# Side-chain replacements in a minibinder against cyclic pyranopterin monophosphate synthase

The target was bacterial cyclic pyranopterin monophosphate synthase.

Target sequence: MTEEFSHLDADGRARMVDVSGKEPTVRIARVRAEVQLNAGTMRLLVQKALPKGEVLGTARIAGVLAAKRTFELIPLCHPLPLDFADVSFTVDEAACVVHVEAEARTSARTGVEMEALIAAQVAAATIYDMCKAVQKDIRITNCRLVYKSGGKSGLFEAD

Starting binder sequence: MHKSFFEHAIRAFEENIESALDEGNLGYVAMLLGMLAKEAKFYYEKSEKDPKYGEKYYEDAKYLEKEYKKILKYAKKRIKEMKQ

Here is the predicted structure of the unmutated complex.
């Protein structure tokens, strides 16, 4: 018989009800994605010579603002008290890849994986939009969760 | 120090606008100011339509509008100095 005030573990010992899940926790998620460019587009990006101006700065802002609006885009996501979002970039000129990393944070009972994912994708899409005049076959690839902390499932890390 | 989400977003706008002003890229300055103004307008409109979160959206909109006006005034001053 399982007791409701306490639950017996596998050895039959009573344990206290875990109240740690009753409080909001700090939730952090990071998502990475890649924008594949050709050499000509990469050169223009690095030289800041693209027609629409500062590509990476604009993409950062677009991704941050989009994280806040995730509930409007993903039907099963609810508004949440997003505390922080940011997007950063690493430009690999030799491989002609822009690496995108988005981070989102909240204090809530719901994770922020979708907010980080939307931030990364909108930032990548903004890079696409600002470069499309000089390259039409740009690819956004490899969008994936690389870090998650907080919540019941604990820490997740990947490359 | 506890900062709102939009305080961070405003800092990103400020960094980009300052760099654009330093480079004389006034078209980009105008585009960034336009983005910020549209964001404030969006949250004003959300505040009127959302019975559950409307007051919070209104506070966000007011903050964004205040920061927009501050940044616009600064940019205009910098642009006048560049014409001299």
């Amino acid at each position: 018989m399982t007791e409701e005030f306490s639950h017996l573990d596998a050895d039959g010992r009573a344990r206290m009800v875990d109240v740690s899940g009753k409080e909001p926790t700090v939730r952090i998620a990071r998502v990475r994605a890649e924008v594949q460019l050709n050499a000509g587009t990469m050169r223009l990006l690095v030289q800041k010579a693209l027609p629409k101006g500062e590509v990476l700065g604009t993409a950062r802002i677009a991704g941050v603002l989009a994280a806040k609006r995730t509930f409007e885009l993903i039907p099963l996501c609810h508004p949440l008290p997003l505390d922080f979002a940011d997007v950063s970039f690493t430009v690999d000129e030799a491989a002609c890849v822009v690496h995108v990393e988005a981070e989102a944070r909240t204090s809530a009972r719901t994770g922020v994986e979708m907010e980080a994912l939307i931030a990364a994708q909108v930032a990548a899409a903004t890079i696409y939009d600002m470069c499309k005049a000089v390259q039409k076959d740009i690819r956004i690839t490899n969008c994936r969760l690389v870090y998650k902390s907080g919540g019941k499932s604990g820490l997740f890390e990947a490359d | 120090m506890h900062k709102s989400f939009f305080e961070h977003a405003i800092r990103a706008f400020e960094e980009n606008i300052e760099s654009a002003l330093d480079e004389g890229n006034l078209g980009y300055v105008a585009m960034l100011l336009g983005m910020l103004a549209k964001e404030a307008k969006f949250y004003y409109e959300k505040s009127e339509k959302d019975p559950k979160y409307g007051e919070k959206y209104y506070e966000d909109a007011k903050y964004l509008e205040k920061e927009y006006k501050k940044i616009l005034k600064y940019a205009k001053k910098r642009i006048k100095e560049m014409k001299q």

Every structure and change in binding described here was predicted by computation rather than measured.

## Trial 1: F5L/F42M

The first trial combined F5L and F42M. In binder helix 1, F5 lay against target V64, K68, L82, D83 and F84, while F42 in helix 2 rested on target R69. The pair was predicted to bind worse than the starting design, which remained the running best. M42 still met R69, but L5 only grazed K68. Lost packing at position 5 was a plausible cause, though this trial did not separate the replacements.

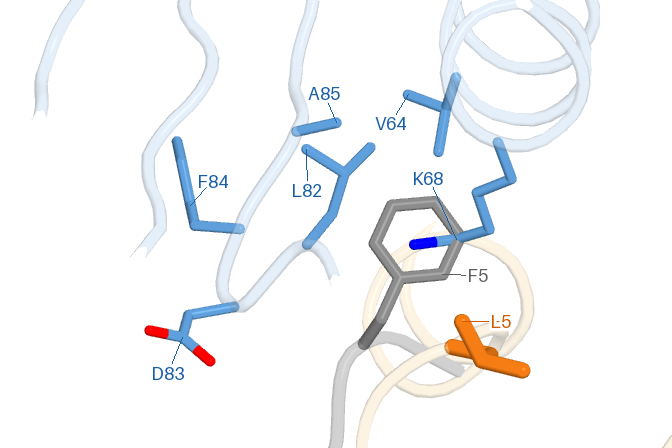
F5L beside target V64, K68 and L82 to A85, with the old side chain gray, the new one orange and target residues blue. These views use one predicted model apiece and draw its polar contacts as dashes; the discussion ignores those that don't recur across predictions.

## Trial 2: K46R

K46R changed a helix 2 lysine that formed a salt bridge with target E72. Predicted binding was about the same, and the replacement was not kept. Arginine made the same bridge, suggesting that either positive side chain could serve.

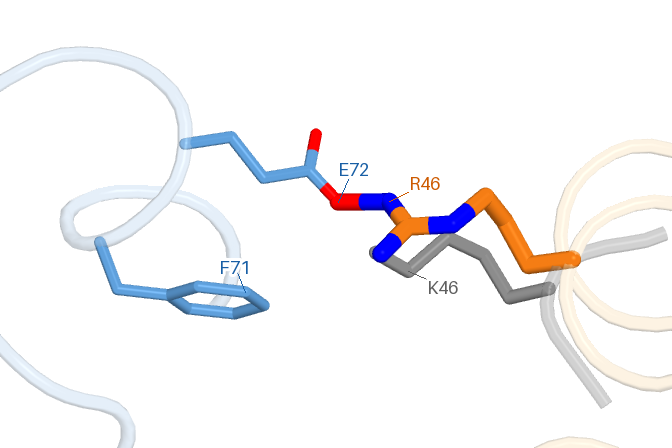
K46R with target F71 and E72.

## Trial 3: F5S/A12W

F5S/A12W removed the ring lying between target V64, K68 and F84 and enlarged a helix 1 alanine that scarcely reached target R60 and I61. This variant was predicted to bind far worse than the start. It could not be placed reliably on the target, so no contacts could explain the loss or assign it to either replacement.

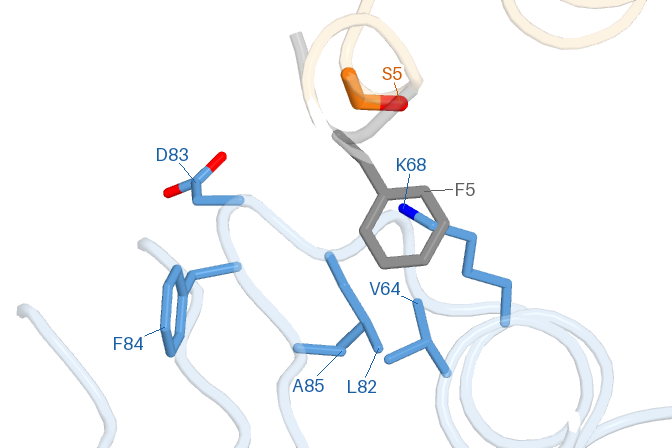
F5S with target V64, K68 and L82 to A85.

## Trial 4: F5L

F5L alone replaced the ring that spanned the target's V64 and K68 helix and its L82 to F84 stretch. It was expected to hurt greatly. Leucine touched V64, K68 and A85 but lost L82, D83 and F84, and gains elsewhere, including a salt bridge from binder D60 to K68, did not compensate. The site appeared to need a broad, flat ring as well as hydrophobicity. The contacts did not explain why the loss was milder alongside F42M.

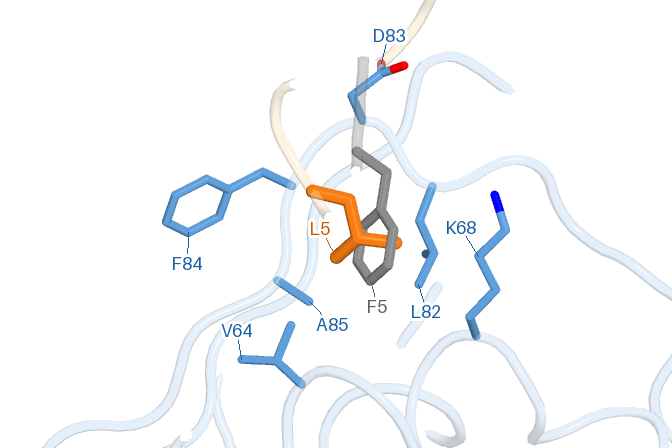
F5L among target V64, K68 and L82 to A85.

## Trial 5: E23D

E23D shortened an acidic helix 1 side chain that sat near the similarly charged target E54. Little change in binding was predicted, and the start remained the running best. D23 was clear of E54 and only brushed target K48, so any repulsion it relieved was probably minor.

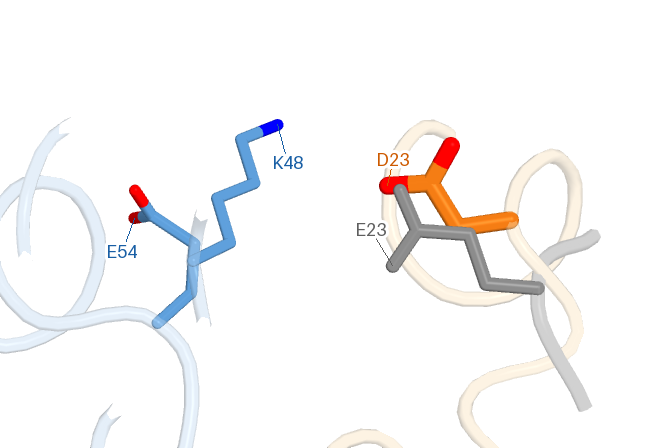
E23D with target K48 and E54.

## Trial 6: H2D/S4E

H2D/S4E altered the binder's N-terminal end, where loop residue H2 had no lasting target contact and S4 in helix 1 lightly touched target D83. The pair was predicted to bind better and became the running best. D2 lay against target K68 and formed a salt bridge with it, while binder F6 lost its contact there. E4 met D83 despite their shared negative charge. The new charge pair was the likelier benefit, but neither replacement was tested alone.

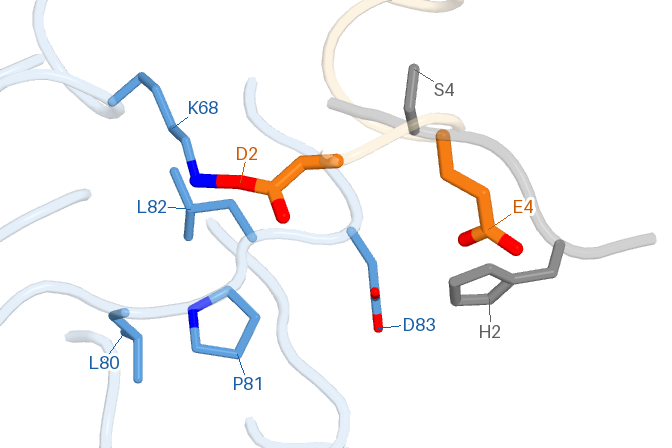
H2D/S4E near target K68 and L80 to D83, with the old binder superimposed on the new pose.

## Trial 7: A9V/Y28T

A9V/Y28T involved two binder helices. A9 in helix 1 just reached target V64 and L65. Y28 in helix 2 rested on target E54 and hydrogen-bonded to its backbone and to both the backbone and side chain of T58. Predicted binding was worse than for the running best. V9 gained packing against L65, whereas T28 lost the hydrogen bonds and only skimmed target G53 and E54. Crowding at position 9, lost reach at position 28, or both could have been responsible.

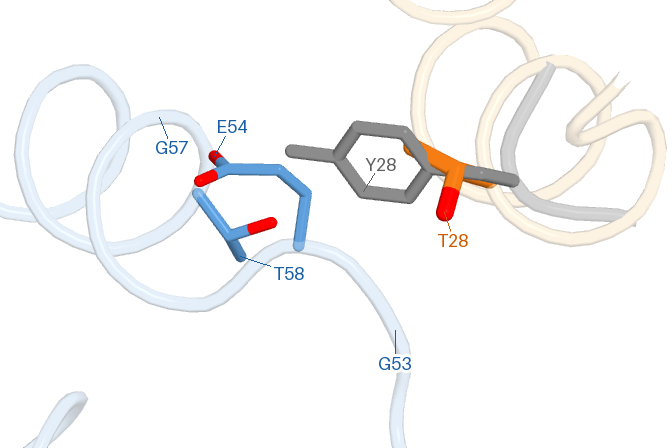
Y28T with target G53, E54, G57 and T58.

## Trial 8: A12Y/M35L

In A12Y/M35L, the old alanine had made only faint contact with target R60 and I61, while M35 in helix 2 lay on target T58 and I61. The combination was expected neither to help nor to hurt appreciably and was set aside. Y12 reached target R60, V64 and D86 and hydrogen-bonded to the A85 backbone, but L35 made only marginal contact with I61 and L65. A gain at one position may have offset a loss at the other.

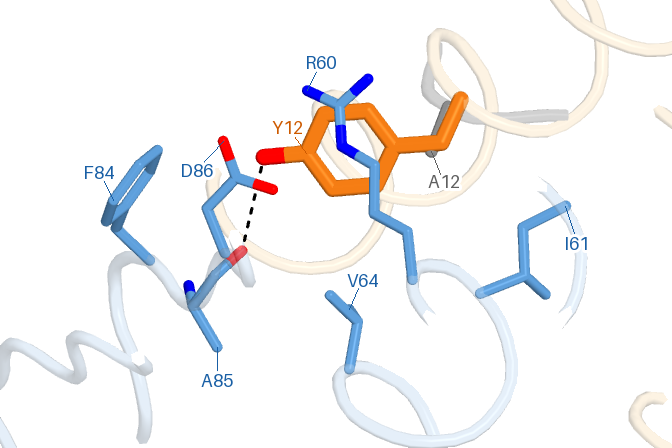
A12Y with target R60, I61, V64 and F84 to D86.

## Trial 9: F5Q

F5Q put a polar amide in place of the ring. In the running best, F5 contacted target V64, K68, L82 and A85 and shared a main-chain hydrogen bond with D83. The variant was predicted to bind far worse. Q5 made only a backbone hydrogen bond to K68, and binder D2 lost its salt bridge to that lysine. The ring probably both filled a nonpolar site and positioned the neighboring N-terminus.

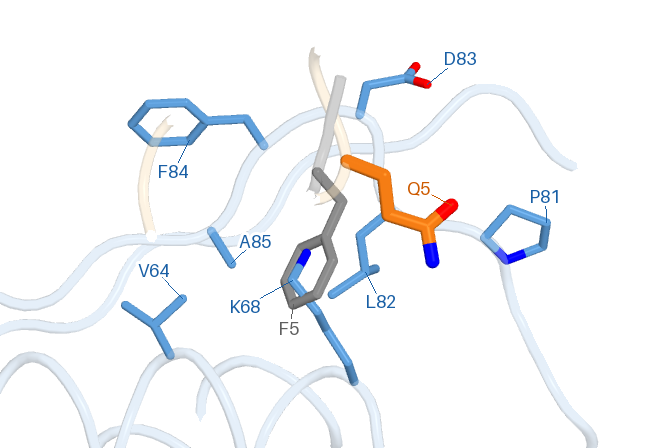
F5Q with target V64, K68 and P81 to A85.

## Trial 10: A12L

A12L enlarged the helix 1 alanine that fell almost short of target R60 and I61. It was expected to help greatly and joined H2D/S4E in the running best. Leucine settled against target R60, I61 and V64, apparently filling a space lined by nonpolar side chains and the hydrocarbon part of the arginine. Nearby contacts also shifted: binder D2 gained a hydrogen bond to the target L82 backbone and binder E4 a salt bridge to target R105, while binder E15 lost its bridge to R60.

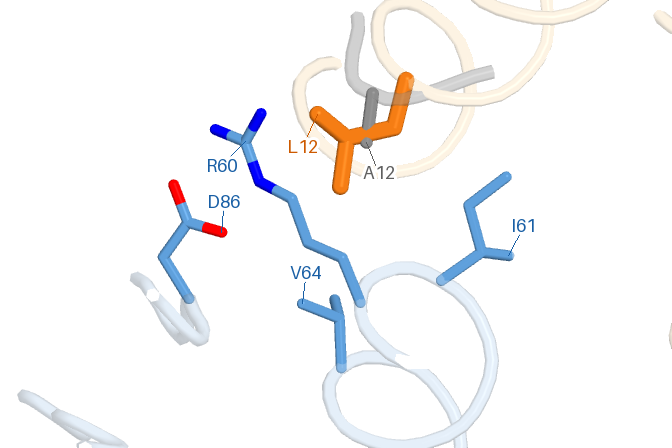
A12L with target R60, I61, V64 and D86.

## Trial 11: Y28H

Y28H put a smaller ring in place of the tyrosine that lay on target E54 and hydrogen-bonded to its backbone and to T58. Predicted binding hardly moved, so Y28 stayed. Histidine kept a hydrogen bond to T58, touched target G53 and bonded to the K52 backbone, apparently an even exchange along this target loop.

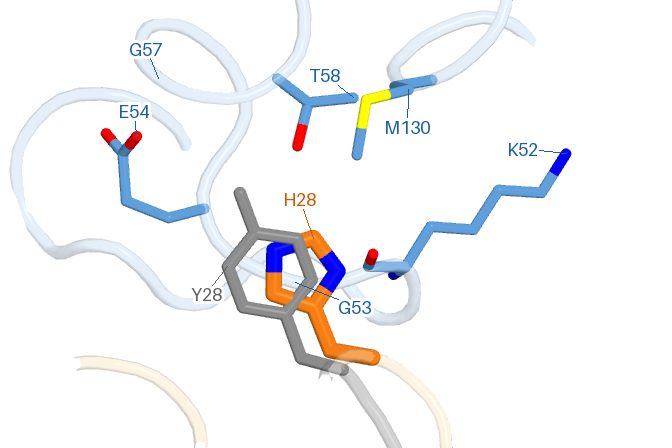
Y28H with target K52 to E54, G57, T58 and M130.

## Trial 12: Y43W

Y43W enlarged a helix 2 aromatic residue that had only glancing contact with target K68 and R69. The design was predicted to bind better and became the running best, now carrying H2D/S4E/A12L/Y43W. Tryptophan lay against target K68 and F71. Its larger ring system probably covered the lysine's hydrocarbon chain and reached the phenylalanine more effectively, outweighing the loss of the bridge from binder E4 to target R105.

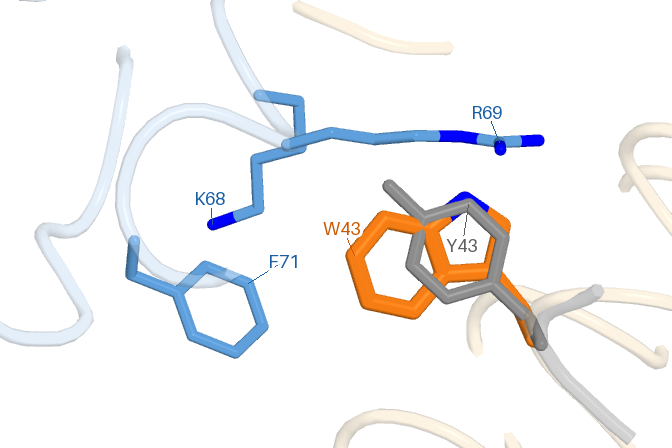
Y43W with target K68, R69 and F71.

## Trial 13: F5Y

F5Y added a hydroxyl to the ring seated among target V64, K68, L82, F84 and A85. The variant was predicted to bind about as well as the running best, which retained F5. Tyrosine preserved that packing and the main-chain bond to target D83, and added a hydrogen bond to the V64 backbone. The shared aromatic ring appeared to matter most, and the new bond may only have repaid the cost of taking the hydroxyl out of water.

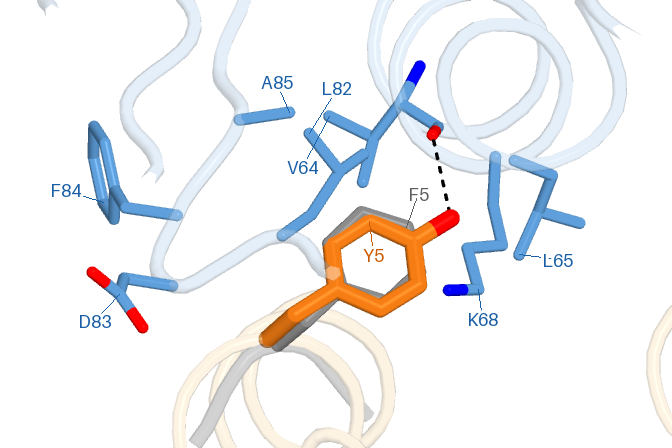
F5Y with target V64, L65, K68 and L82 to A85.

## Trial 14: F5E/F42E

F5E/F42E put acids in place of F5, between target V64, K68 and F84, and F42, which now rested on target R69 and E72. Far worse binding was predicted. E42 formed a salt bridge with R69. E5 touched target P81 and hydrogen-bonded with K68 and L82, but the ring's packing disappeared, as did the bonds from binder D2 to K68 and L82. The new polar contacts seemed unable to substitute for buried aromatic surface, although each replacement's share was unresolved.

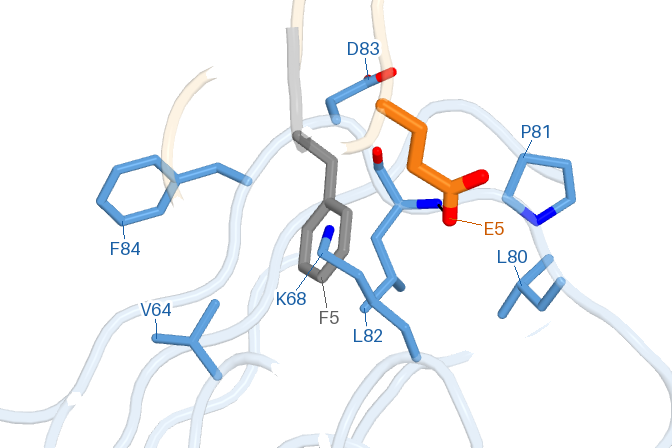
F5E with target V64, K68 and L80 to F84.

## Trial 15: F5E/N16V

F5E/N16V paired the same replacement of the ring with a change to N16, a helix 1 residue lying on target G57 and I61. Together they were expected to hurt. V16 kept both contacts. E5 formed a salt bridge with target K68 and touched P81 and L82, but lost V64, F84 and A85, while binder D2 again lost its bridge. The missing ring was the likelier cause, in line with F5L and F5Q.

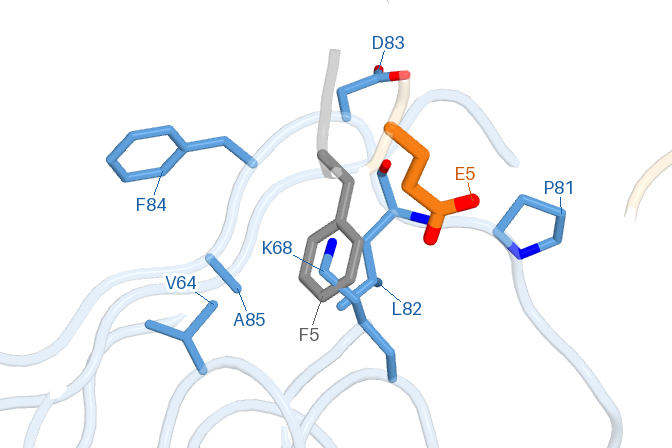
F5E with target V64, K68 and P81 to A85.

## Trial 16: E39P

E39P replaced a helix 2 glutamate that leaned on target L65 and formed a salt bridge with R69. This design was predicted to bind worse than the running best. Proline still touched L65 but could not pair with the arginine. Lacking a backbone amide hydrogen, it may also have disturbed the helix that carried binder F42 and W43.

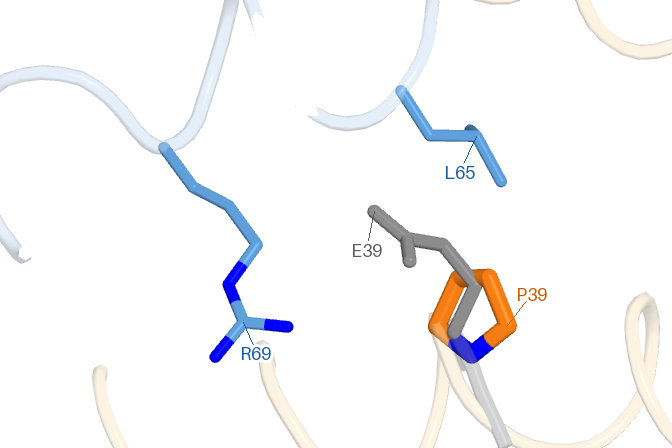
E39P with target L65 and R69.

## Trial 17: N16T/Y28T

N16T/Y28T changed N16, which lay on target G57 and I61, and Y28, which covered target G53 and E54 and hydrogen-bonded to E54 and T58. Predicted binding was essentially unchanged, and neither replacement was kept. T28 retained only contact with E54, but T16 added E54 to its neighbors, and binder S19 gained a hydrogen bond to it. Either these contacts compensated, or the tyrosine mattered little and the loss in trial 7 owed more to A9V.

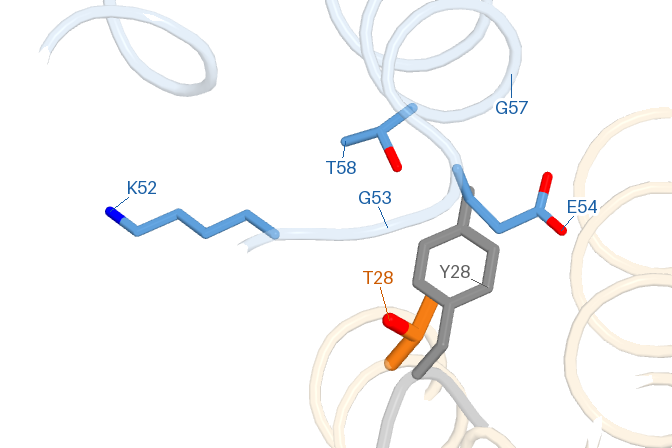
Y28T with target K52 to E54, G57 and T58.

## Trial 18: Y28H

Y28H was tried again, now with W43 present, replacing the tyrosine that engaged target G53, E54 and T58. It was again expected to make little difference, and the running best stood. Histidine touched G53 and bonded to the target K52 backbone, this time without a bond to T58, which suggested that the T58 bond was dispensable.

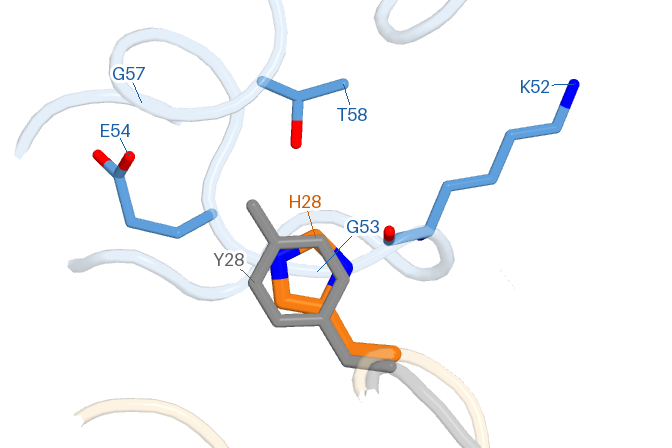
Y28H with target K52 to E54, G57 and T58.

## The final design and the target's preferences

The best design overall carried H2D/S4E/A12L/Y43W. It was predicted to bind far better than the start, with a confidently modelled interface.

Final binder sequence: MDKEFFEHAIRLFEENIESALDEGNLGYVAMLLGMLAKEAKFWYEKSEKDPKYGEKYYEDAKYLEKEYKKILKYAKKRIKEMKQ

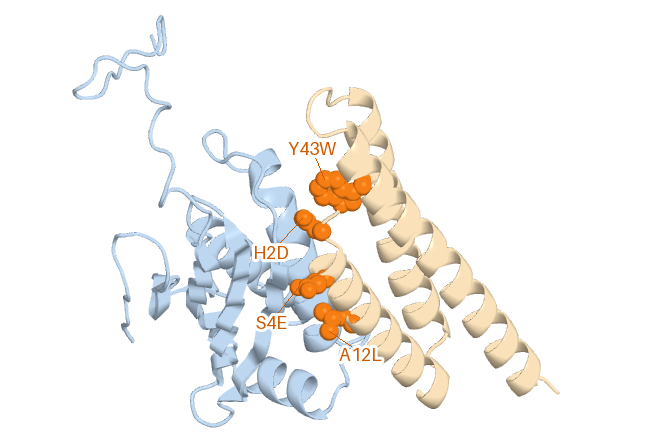
The final complex, with the target pale blue, the binder pale orange and the H2D/S4E/A12L/Y43W side chains as orange spheres.

The predictions favored an aromatic ring, phenylalanine or tyrosine, at binder position 5, between target V64, K68 and the L82 to A85 stretch. They also favored leucine at position 12, against target R60, I61 and V64, and tryptophan at position 43, against target K68 and F71. Around this core they favored acids at binder positions 2 and 4, tested only together, with D2 pairing with target K68. Glutamate at position 39 suited target R69, and either lysine or arginine at position 46 suited target E72.

Binder position 28 accepted histidine and position 23 aspartate without predicted gain. The changes to avoid were a small, polar or acidic residue, or even leucine, at position 5, proline at position 39, and the A9V/Y28T combination.